# Side-chain swaps in an antibody Fv against Mini-ribonuclease 3

The starting design was an antibody Fv seated against a basic, partly helical face of Mini-ribonuclease 3 from Clostridia, possibly a single domain of that protein. All structures and binding outcomes here were computed, and none came from an assay.

Target sequence: MINVILENLGIDKLPPEQYSPLTLAYLGDCIYELYVRSYLVKDGNENVNKLHKSATTYVCCKGQAEFFRKVESLLSEKEMSVFKRGRNTKSHVPKNSEMSDYRVATGVEALFGFLYLSGEEERICELLKHIFD

Starting design: VH: QVQLVETGGGLVQPGGSLRLSCEASEILSDNDFLTWVRQAPGKGLEWVSLIDDYGDTELSDSLKGRFTVSRDNSKNTMNLEMNSLRAGDTAVYYCARALGGEYDGMDVWGQGTTVTVSS VL: AIQLTQSPSSLSASVGDRVTITCQATHDIGSYLNWYQQKPGKAPKLLIYDASNLHTGVPSRFSGSGFGTTFTFTISSLQPEDIATYFCHQPFTGPQIFGPGTKVEIK

A model of the two together, with the target as the first chain:
């Protein structure tokens, strides 16, 4: 599916590693959330307010920081480099988040934006399945 | 207000080594990214290295293998270890800080310390 | 590695003149371009970050614009205290790069 989107839109102007970390995180936020939401509805209908609350526990900065700790040792040198670029971008601290969790979350999102633009569908799922370990 | 002070400059022979230190006037935080920038006499600015608050480093390609940057947050210091020094390393070395991210501008600069490599 | 050029390399202008400096990057760097002022014998001073944002305390006669590969720095009315060398800087990817500088003098 990801490769179909990339093909349909003709996304090939820049190598994925030449996108800015914030642009990568912009894309990766959607990828991460799509996986979480897909998991929460896999067993059928549920109350939308309950779905929202459940999703928030995973997609918030703290949830993404917890995810990173589970997969850190599985990342390649290249994937870790992309994560670090996102972690080191300009900090924006949401009202109820710690600075370190926010930065780690931005790194996670940059990683998945990079994997998305690289067409790495299997690698995305291989990593994101660990959200629910 | 953070102030940065560089020390350790001096005269050294080619092939020698020096260690520069940058001391911050306040406790360095999770969000302080520290940079070394040098300027040869009469020349422009040259980025040397960066160290983030996790201790991960980047160096200028031409200096890899000769220079090493490190950070000690308990002492509010950043260090630059310079080995195999050459005449081309003669410069004023500035310490600088970017607050809020590696990609921000360097908003605090030290006064610089002079390194002279001469036979 | 990304390269930066600046033009002109030097200029002389009268007090009150509009001064424009251009910085060119070899790669698309979005808005990740900073401008610094360095007066003789002094450390550099940040003027503009993220292509167009004035740093705190910087006079409004200084401005920056651009996106991608071409960036412009302007002094709308040159003052005597603006005698300095001006550098562009890309922090976008490591290794970071400074432009070669533009020396600004008063006629």
């Amino acid at each position: 599916m990801i490769n179909v989107i990339l093909e349909n839109l003709g996304i090939d102007k820049l190598p994925p590693e030449q996108y800015s970390p914030l642009t990568l995180a912009y894309l990766g936020d959607c990828i991460y959330e799509l996986y979480v939401r897909s998991y929460l509805v896999k067993d059928g209908n549920e109350n939308v307010n309950k779905l929202h609350k459940s999703a928030t526990t995973y997609v918030c900065c703290k949830g993404q920081a917890e995810f990173f700790r589970k997969v850190e040792s599985l990342l390649s040198e290249k994937e870790m480099s992309v994560f670090k670029r996102g972690r080191n971008t300009k900090s924006h601290v949401p009202k109820n988040s710690e600075m370190s969790d926010y930065r780690v979350a931005t790194g996670v999102e940059a990683l998945f934006g990079f994997l998305y633009l690289s067409g790495e569908e299997e690698r995305i799922c291989e990593l994101l399945k660990h959200i629910f370990d | 207000q953070v102030q940065l002070v560089e020390t350790g400059g001096g005269l050294v022979q080619p092939g020698g080594s020096l260690r520069l230190s940058c001391e911050a006037s306040e406790i360095l935080s999770d969000n302080d990214f520290l940079t070394w920038v040098r300027q040869a006499p009469g020349k422009g600015l040259e980025w040397v290295s960066l160290i983030d608050d996790y201790g991960d480093t980047e160096l200028s390609d031409s200096l890899k293998g000769r220079f090493t940057v490190s950070r000690d947050n308990s002492k509010n210091t950043m260090n630059l270890e310079m080995n195999s020094l050459r005449a081309g390393d003669t410069a004023v070395y500035y310490c600088a800080r970017a607050l809020g991210g590696e990609y921000d501008g360097m908003d605090v600069w030290g006064q610089g310390t002079t390194v002279t490599v001469s036979s | 590695a990304i390269q930066l050029t600046q033009s002109p390399s030097s200029l002389s202008a009268s007090v009150g003149d509009r001064v424009t400096i251009t910085c060119q990057a070899t790669h698309d760097i979005g808005s990740y371009l900073n401008w610094y002022q360095q007066k003789p014998g002094k450390a550099p001073k940040l003027l503009i970050y993220d292509a167009s944002n004035l740093h705190t305390g910087v006079p409004s006669r200084f401005s920056g614009s651009g996106f991608g590969t071409t960036f412009t720095f302007t002094i709308s009315s040159l003052q005597p205290e603006d005698i300095a060398t001006y550098f562009c800087h890309q922090p976008f990817t490591g290794p970071q790069i400074f432009g070669p500088g533009t020396k600004v003098e008063i006629k």

Numbering is sequential along each chain. Antibody residues are marked heavy or light.

In CDR-H2, heavy D52 formed a salt bridge with target R87, heavy D53 with target R103, and heavy D56 with target K84 and R87. Heavy Y54 lay against target R87 and R103. Heavy F33, D52, E102 and Y103 surrounded target N88, while light Y32 and F92 rested on target S20.

Each trial was built on, and compared with, the parent, meaning the best design up to that point.

## Trial 1: heavy F33W and light H27Y

Heavy F33W with light H27Y sharply reduced predicted binding. In the parent, heavy F33 in CDR-H1 packed against target N88, and light H27 in CDR-L1 grazed target Q18. The variant could not be placed with confidence and was dropped. Tryptophan may have been too bulky for the crowded space around target N88, but neither swap was tested alone.

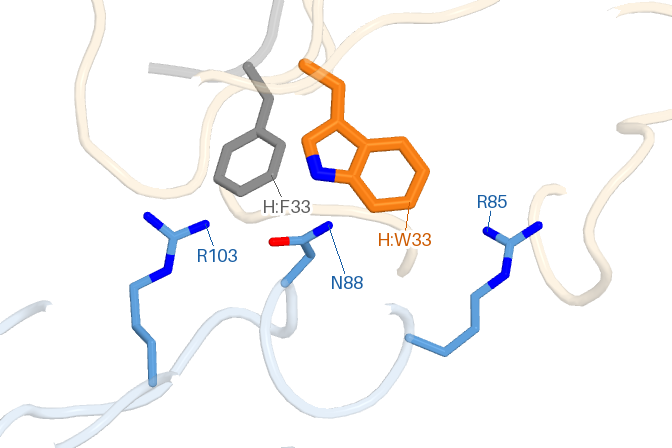
Heavy F33W near target R85, N88 and R103, with the old side chain gray, the new one orange and target residues blue, as in all close-ups. The close-ups each come from a single predicted structure, whose polar contacts are dashed; some don't hold up in repeat predictions, and the text doesn't count them.

## Trial 2: light G30S

Light G30S improved predicted binding and became the parent. The glycine in CDR-L1 had made no steady contact, whereas the serine just reached target S20. Elsewhere, heavy D52 stopped packing against target N88. A small polar side chain may suit this rim or steady the loop, though so faint a contact hardly explains the gain.

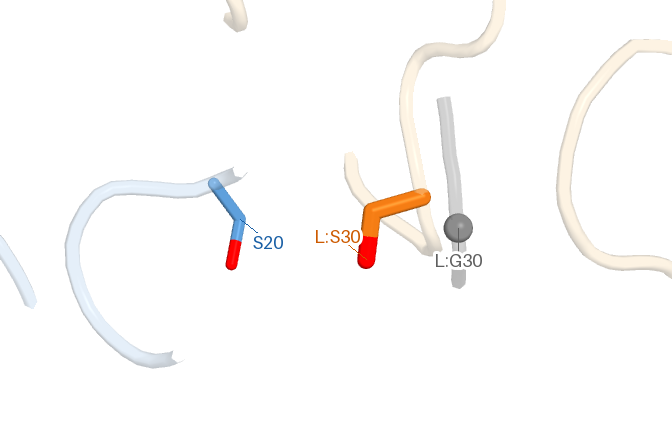
Light G30S beside target S20.

## Trial 3: heavy D53N and light S30F

Predicted affinity decreased steeply with heavy D53N and light S30F, and the pair was discarded. Asparagine removed the charge that heavy D53 had paired with target R103, while phenylalanine put a large ring where serine had brushed target S20. No reliable pose emerged, and either lost charge or crowding could have been responsible.

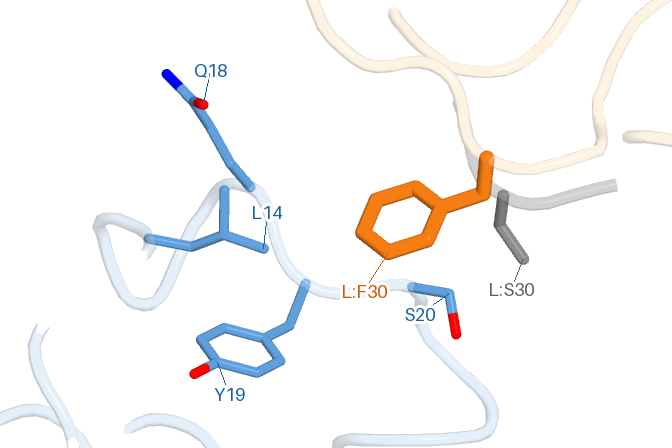
Light S30F with target L14, Q18, Y19 and S20.

## Trial 4: light N53K

Light N53K left predicted binding essentially unchanged, so the parent stayed. The asparagine in CDR-L2 had no lasting contact, and the lysine came close to the like charge of target K90. A flexible lysine at the edge can turn toward solvent, which may be why it had no clear cost.

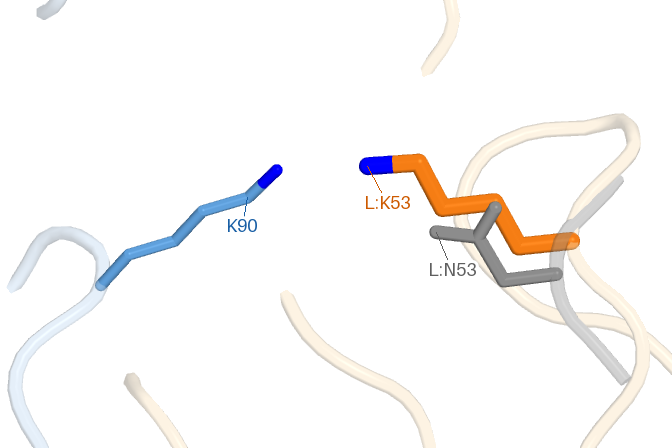
Light N53K near target K90.

## Trial 5: heavy Y103S and light F92Y

Together, heavy Y103S and light F92Y greatly reduced predicted binding and were not kept. Heavy Y103 in CDR-H3 had covered target P21, N88 and T89. Light F92 in CDR-L3 had packed on target S20 and made a backbone hydrogen bond with target R85. The variant's placement was uncertain. Shrinking the tyrosine probably left a gap, although the added hydroxyl at light 92 could also have interfered.

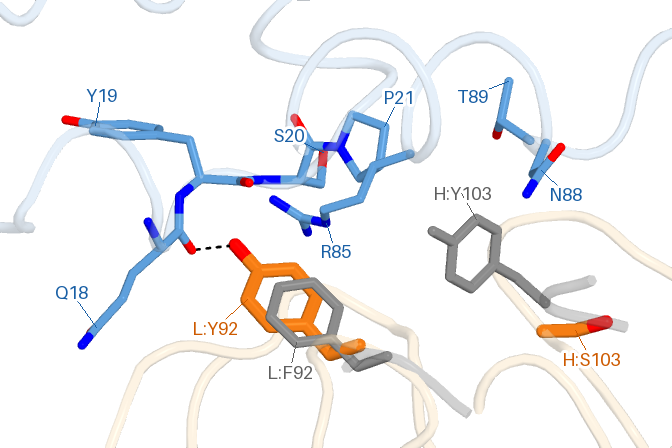
Light F92Y and heavy Y103S among target Q18, Y19, S20, P21, R85, N88 and T89.

## Trial 6: heavy D52N

Heavy D52N alone caused a large decrease in predicted affinity and was rejected. The aspartate had held a salt bridge to target R87 and a hydrogen bond to target N88; with asparagine, no dependable pose was found. The side chains are nearly the same shape, which suggests that this site needed the negatively charged carboxylate.

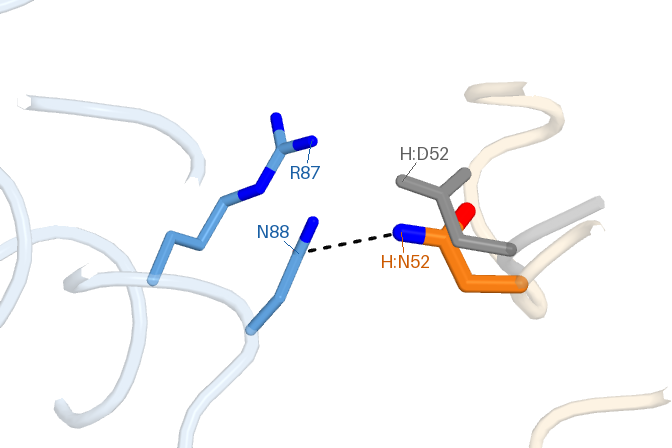
Heavy D52N next to target R87 and N88.

## Trial 7: heavy G101A and heavy Y103D

With heavy G101A and Y103D, predicted binding was much reduced, and the parent stood. Heavy G101 had only skimmed target N88 and T89, while heavy Y103 had packed on both and on target P21. No trustworthy complex was modelled. Aspartate presumably could not replace the ring's broad surface, even on a basic target, but alanine may also have strained a turn that relied on glycine.

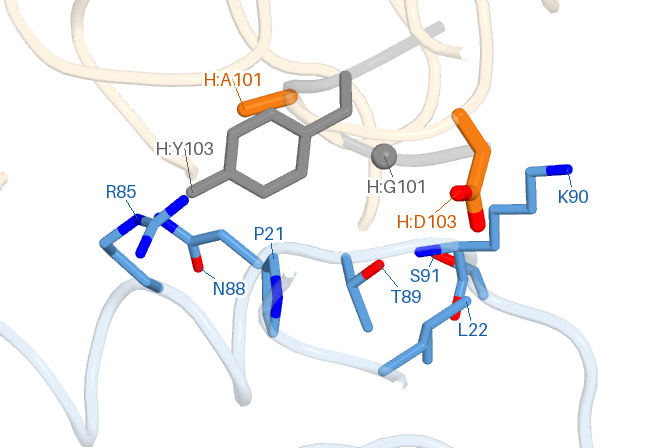
Heavy Y103D and G101A, with the variant laid onto the parent's pose, near target P21, L22, R85, N88, T89, K90 and S91.

## Trial 8: heavy D52Y and heavy D104P

Heavy D52Y plus D104P strongly decreased predicted affinity and went no further. Tyrosine removed the carboxylate that had engaged target R87 and N88, and proline replaced a CDR-H3 residue in marginal contact with target K90. The pose became uncertain. This agreed with the apparent need for charge at heavy 52, though proline may also have distorted the loop.

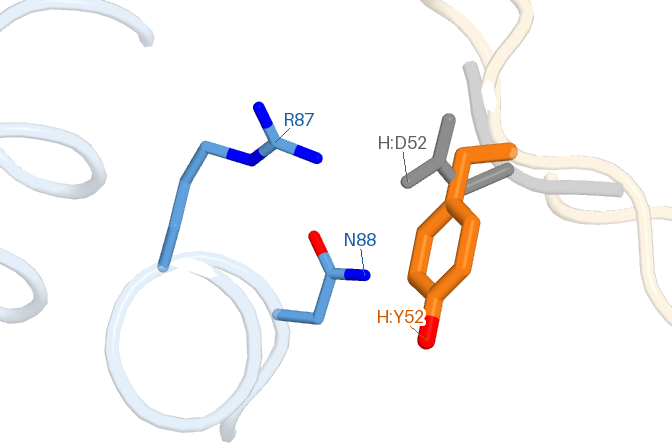
Heavy D52Y, with the variant laid onto the parent's pose, beside target R87 and N88.

## Trial 9: heavy G100F

Predicted binding was about the same after heavy G100F, which was not adopted. The CDR-H3 glycine had just grazed target T89, K90 and S91, whereas phenylalanine packed against those and target N88 and R103. However, heavy E102 lost its backbone hydrogen bond with target N88, and heavy Y103 lost its packing on target T89. The new contacts seem to have been offset by those they displaced.

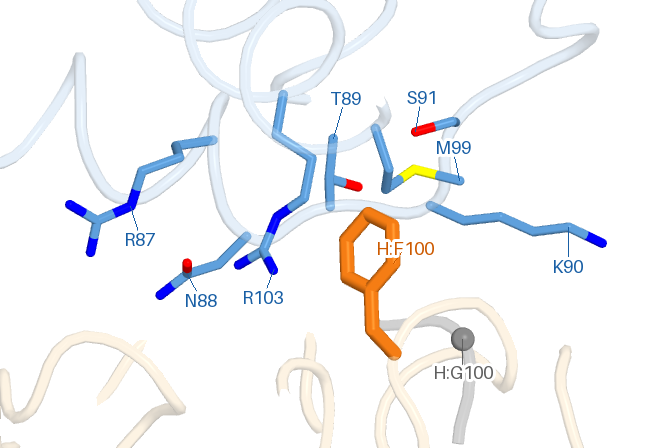
Heavy G100F among target R87, N88, T89, K90, S91, M99 and R103.

## Trial 10: heavy D30N and heavy A98N

Heavy D30N with A98N greatly improved predicted binding, giving a new parent. Heavy 30 in CDR-H1 gave up a faint contact with target R103, and heavy 98 in CDR-H3 had no steady target contact before or after. Across the interface, light F92 gained packing on target Y19. These contacts do not explain so large a gain; either asparagine may have acted through loop shape.

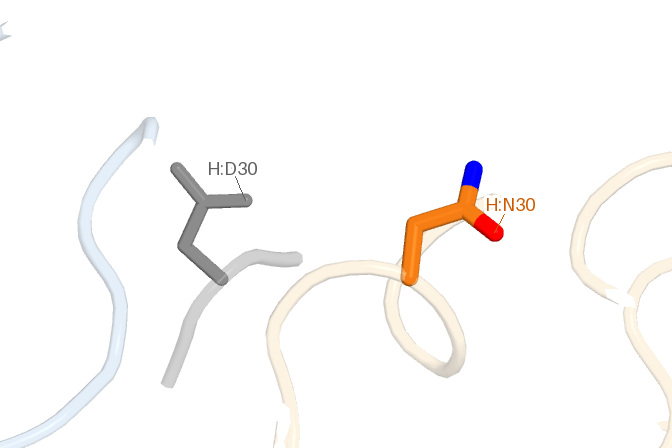
Heavy D30N, with the old binder laid onto the new pose and no target residue near enough to draw.

## Trial 11: light F92M

Light F92M decreased predicted affinity, so phenylalanine was retained. The ring had packed against target Q18, Y19 and S20, and the residue had a backbone hydrogen bond with target R85. Methionine kept only the packing on target S20. A thin, flexible chain apparently covered this loop less well than a flat ring.

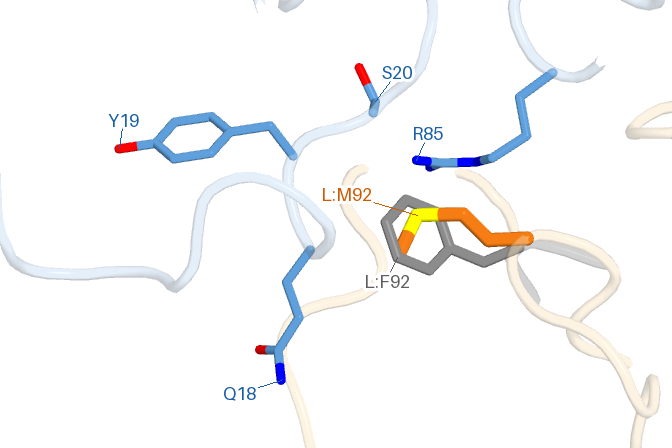
Light F92M with target Q18, Y19, S20 and R85.

## Trial 12: heavy D53S and heavy G101Q

A large reduction in predicted binding followed heavy D53S and G101Q, and both were set aside. In the parent, heavy D53 had paired with target R103, and heavy G101 had made a backbone hydrogen bond with target S91. The variant had no convincing pose. Lost charge and a crowded turn were both plausible causes, but neither position was ever changed alone.

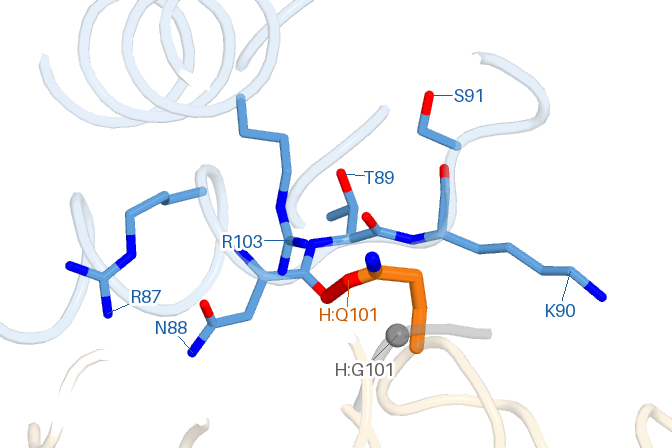
Heavy G101Q near target R87, N88, T89, K90, S91 and R103.

## Trial 13: heavy D32Y and light G94S

Predicted affinity increased with heavy D32Y and light G94S, and both were carried forward. Heavy 32 in CDR-H1, previously without a steady contact, now packed its ring on the hydrophobic target V93. Light 94 in CDR-L3 still had no steady contact. Heavy D53 gained packing and hydrogen bonds with target H92, including its backbone, while heavy Y103 lost packing on target R85. A closer hold on this target loop may explain the gain, though the swaps were not separated.

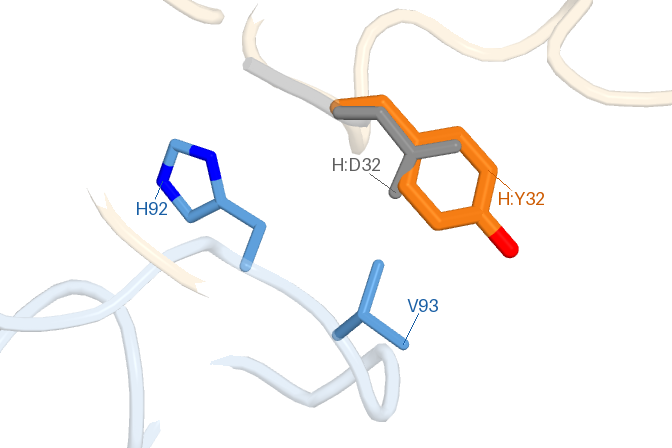
Heavy D32Y beside target H92 and V93.

## Trial 14: heavy N30K and heavy D56T

Heavy N30K and D56T reduced predicted binding, leaving the parent in place. Lysine lost the asparagine's slight contact with target H92. Threonine still packed on target K84 but could not keep the salt bridges to target K84 and R87, and heavy Y54 came away from target R103. Both swaps made the antibody more positive, which probably suited this basic surface poorly.

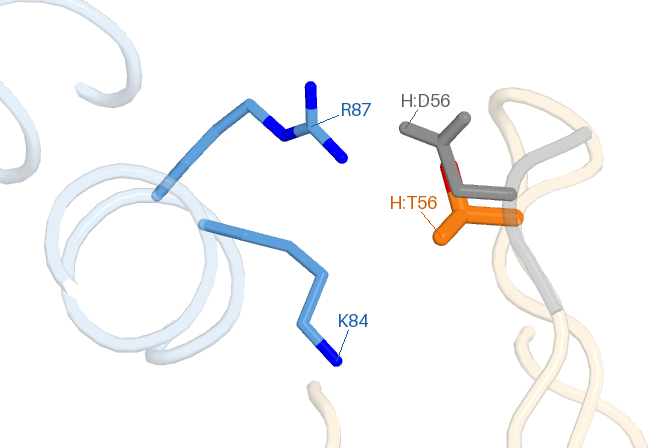
Heavy D56T with target K84 and R87.

## Trial 15: heavy Y54D

Heavy Y54D markedly decreased predicted affinity and was not retained. The tyrosine had packed on target R87, H92 and R103 and hydrogen-bonded to H92; aspartate offered only a salt bridge to target R87. Heavy N31 gained packing on target H92, but heavy D53 lost its own packing there, as did heavy D56 on target K84. The added charge apparently could not replace a ring that supported the surrounding contacts.

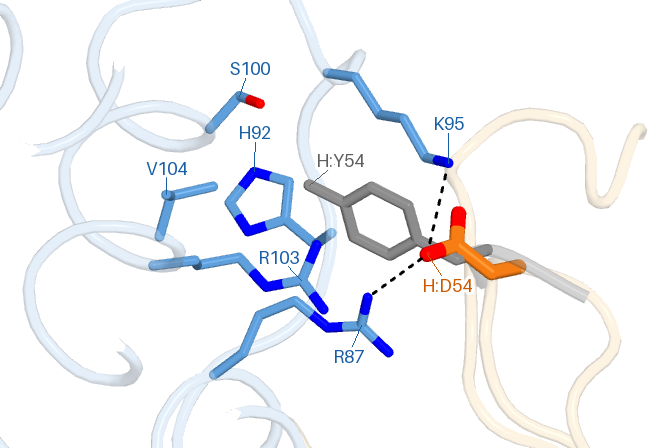
Heavy Y54D among target R87, H92, K95, S100, R103 and V104.

## The resulting design

The best design came from trial 13 and carried heavy D30N, D32Y and A98N with light G30S and G94S. Its predicted binding was greatly improved over the start, and its interface was modelled with confidence.

Final design: VH: QVQLVETGGGLVQPGGSLRLSCEASEILSNNYFLTWVRQAPGKGLEWVSLIDDYGDTELSDSLKGRFTVSRDNSKNTMNLEMNSLRAGDTAVYYCARNLGGEYDGMDVWGQGTTVTVSS VL: AIQLTQSPSSLSASVGDRVTITCQATHDISSYLNWYQQKPGKAPKLLIYDASNLHTGVPSRFSGSGFGTTFTFTISSLQPEDIATYFCHQPFTSPQIFGPGTKVEIK

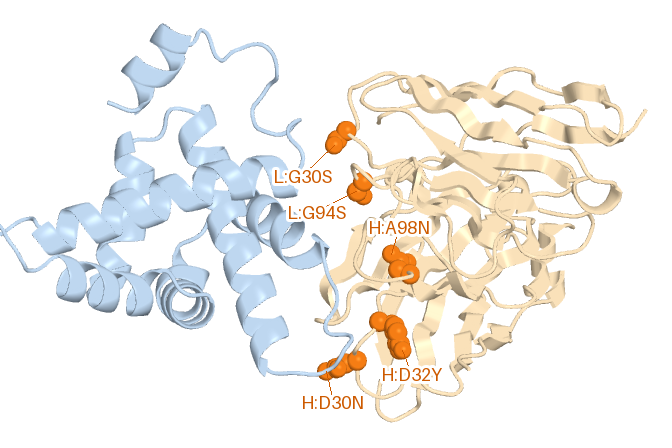
The final complex, with the target pale blue, the antibody pale orange and side chains that differ from the start as orange spheres.

## What this target wants from a binder

The predictions favored acidic side chains in CDR-H2 facing target K84, R87 and R103. The evidence was clearest for aspartate at heavy 52, while that for heavy 53 and 56 came from paired swaps.

They also favored aromatic rings at heavy 54, against target R87, H92 and R103, and at light 92, against the target loop from Q18 to S20. Paired swaps supported heavy Y103 over target P21, N88 and T89, and heavy Y32 on target V93. Heavy F33 and E102 completed the hold on target N88.

Small or polar residues were favored at light 30 and, less certainly, at heavy 30, 98 and 101 and light 94. The changes to avoid, by these predictions, were neutralizing the CDR-H2 aspartates and trading interface rings for smaller or more flexible side chains, even acidic ones. Added bulk near target N88 brought no predicted benefit.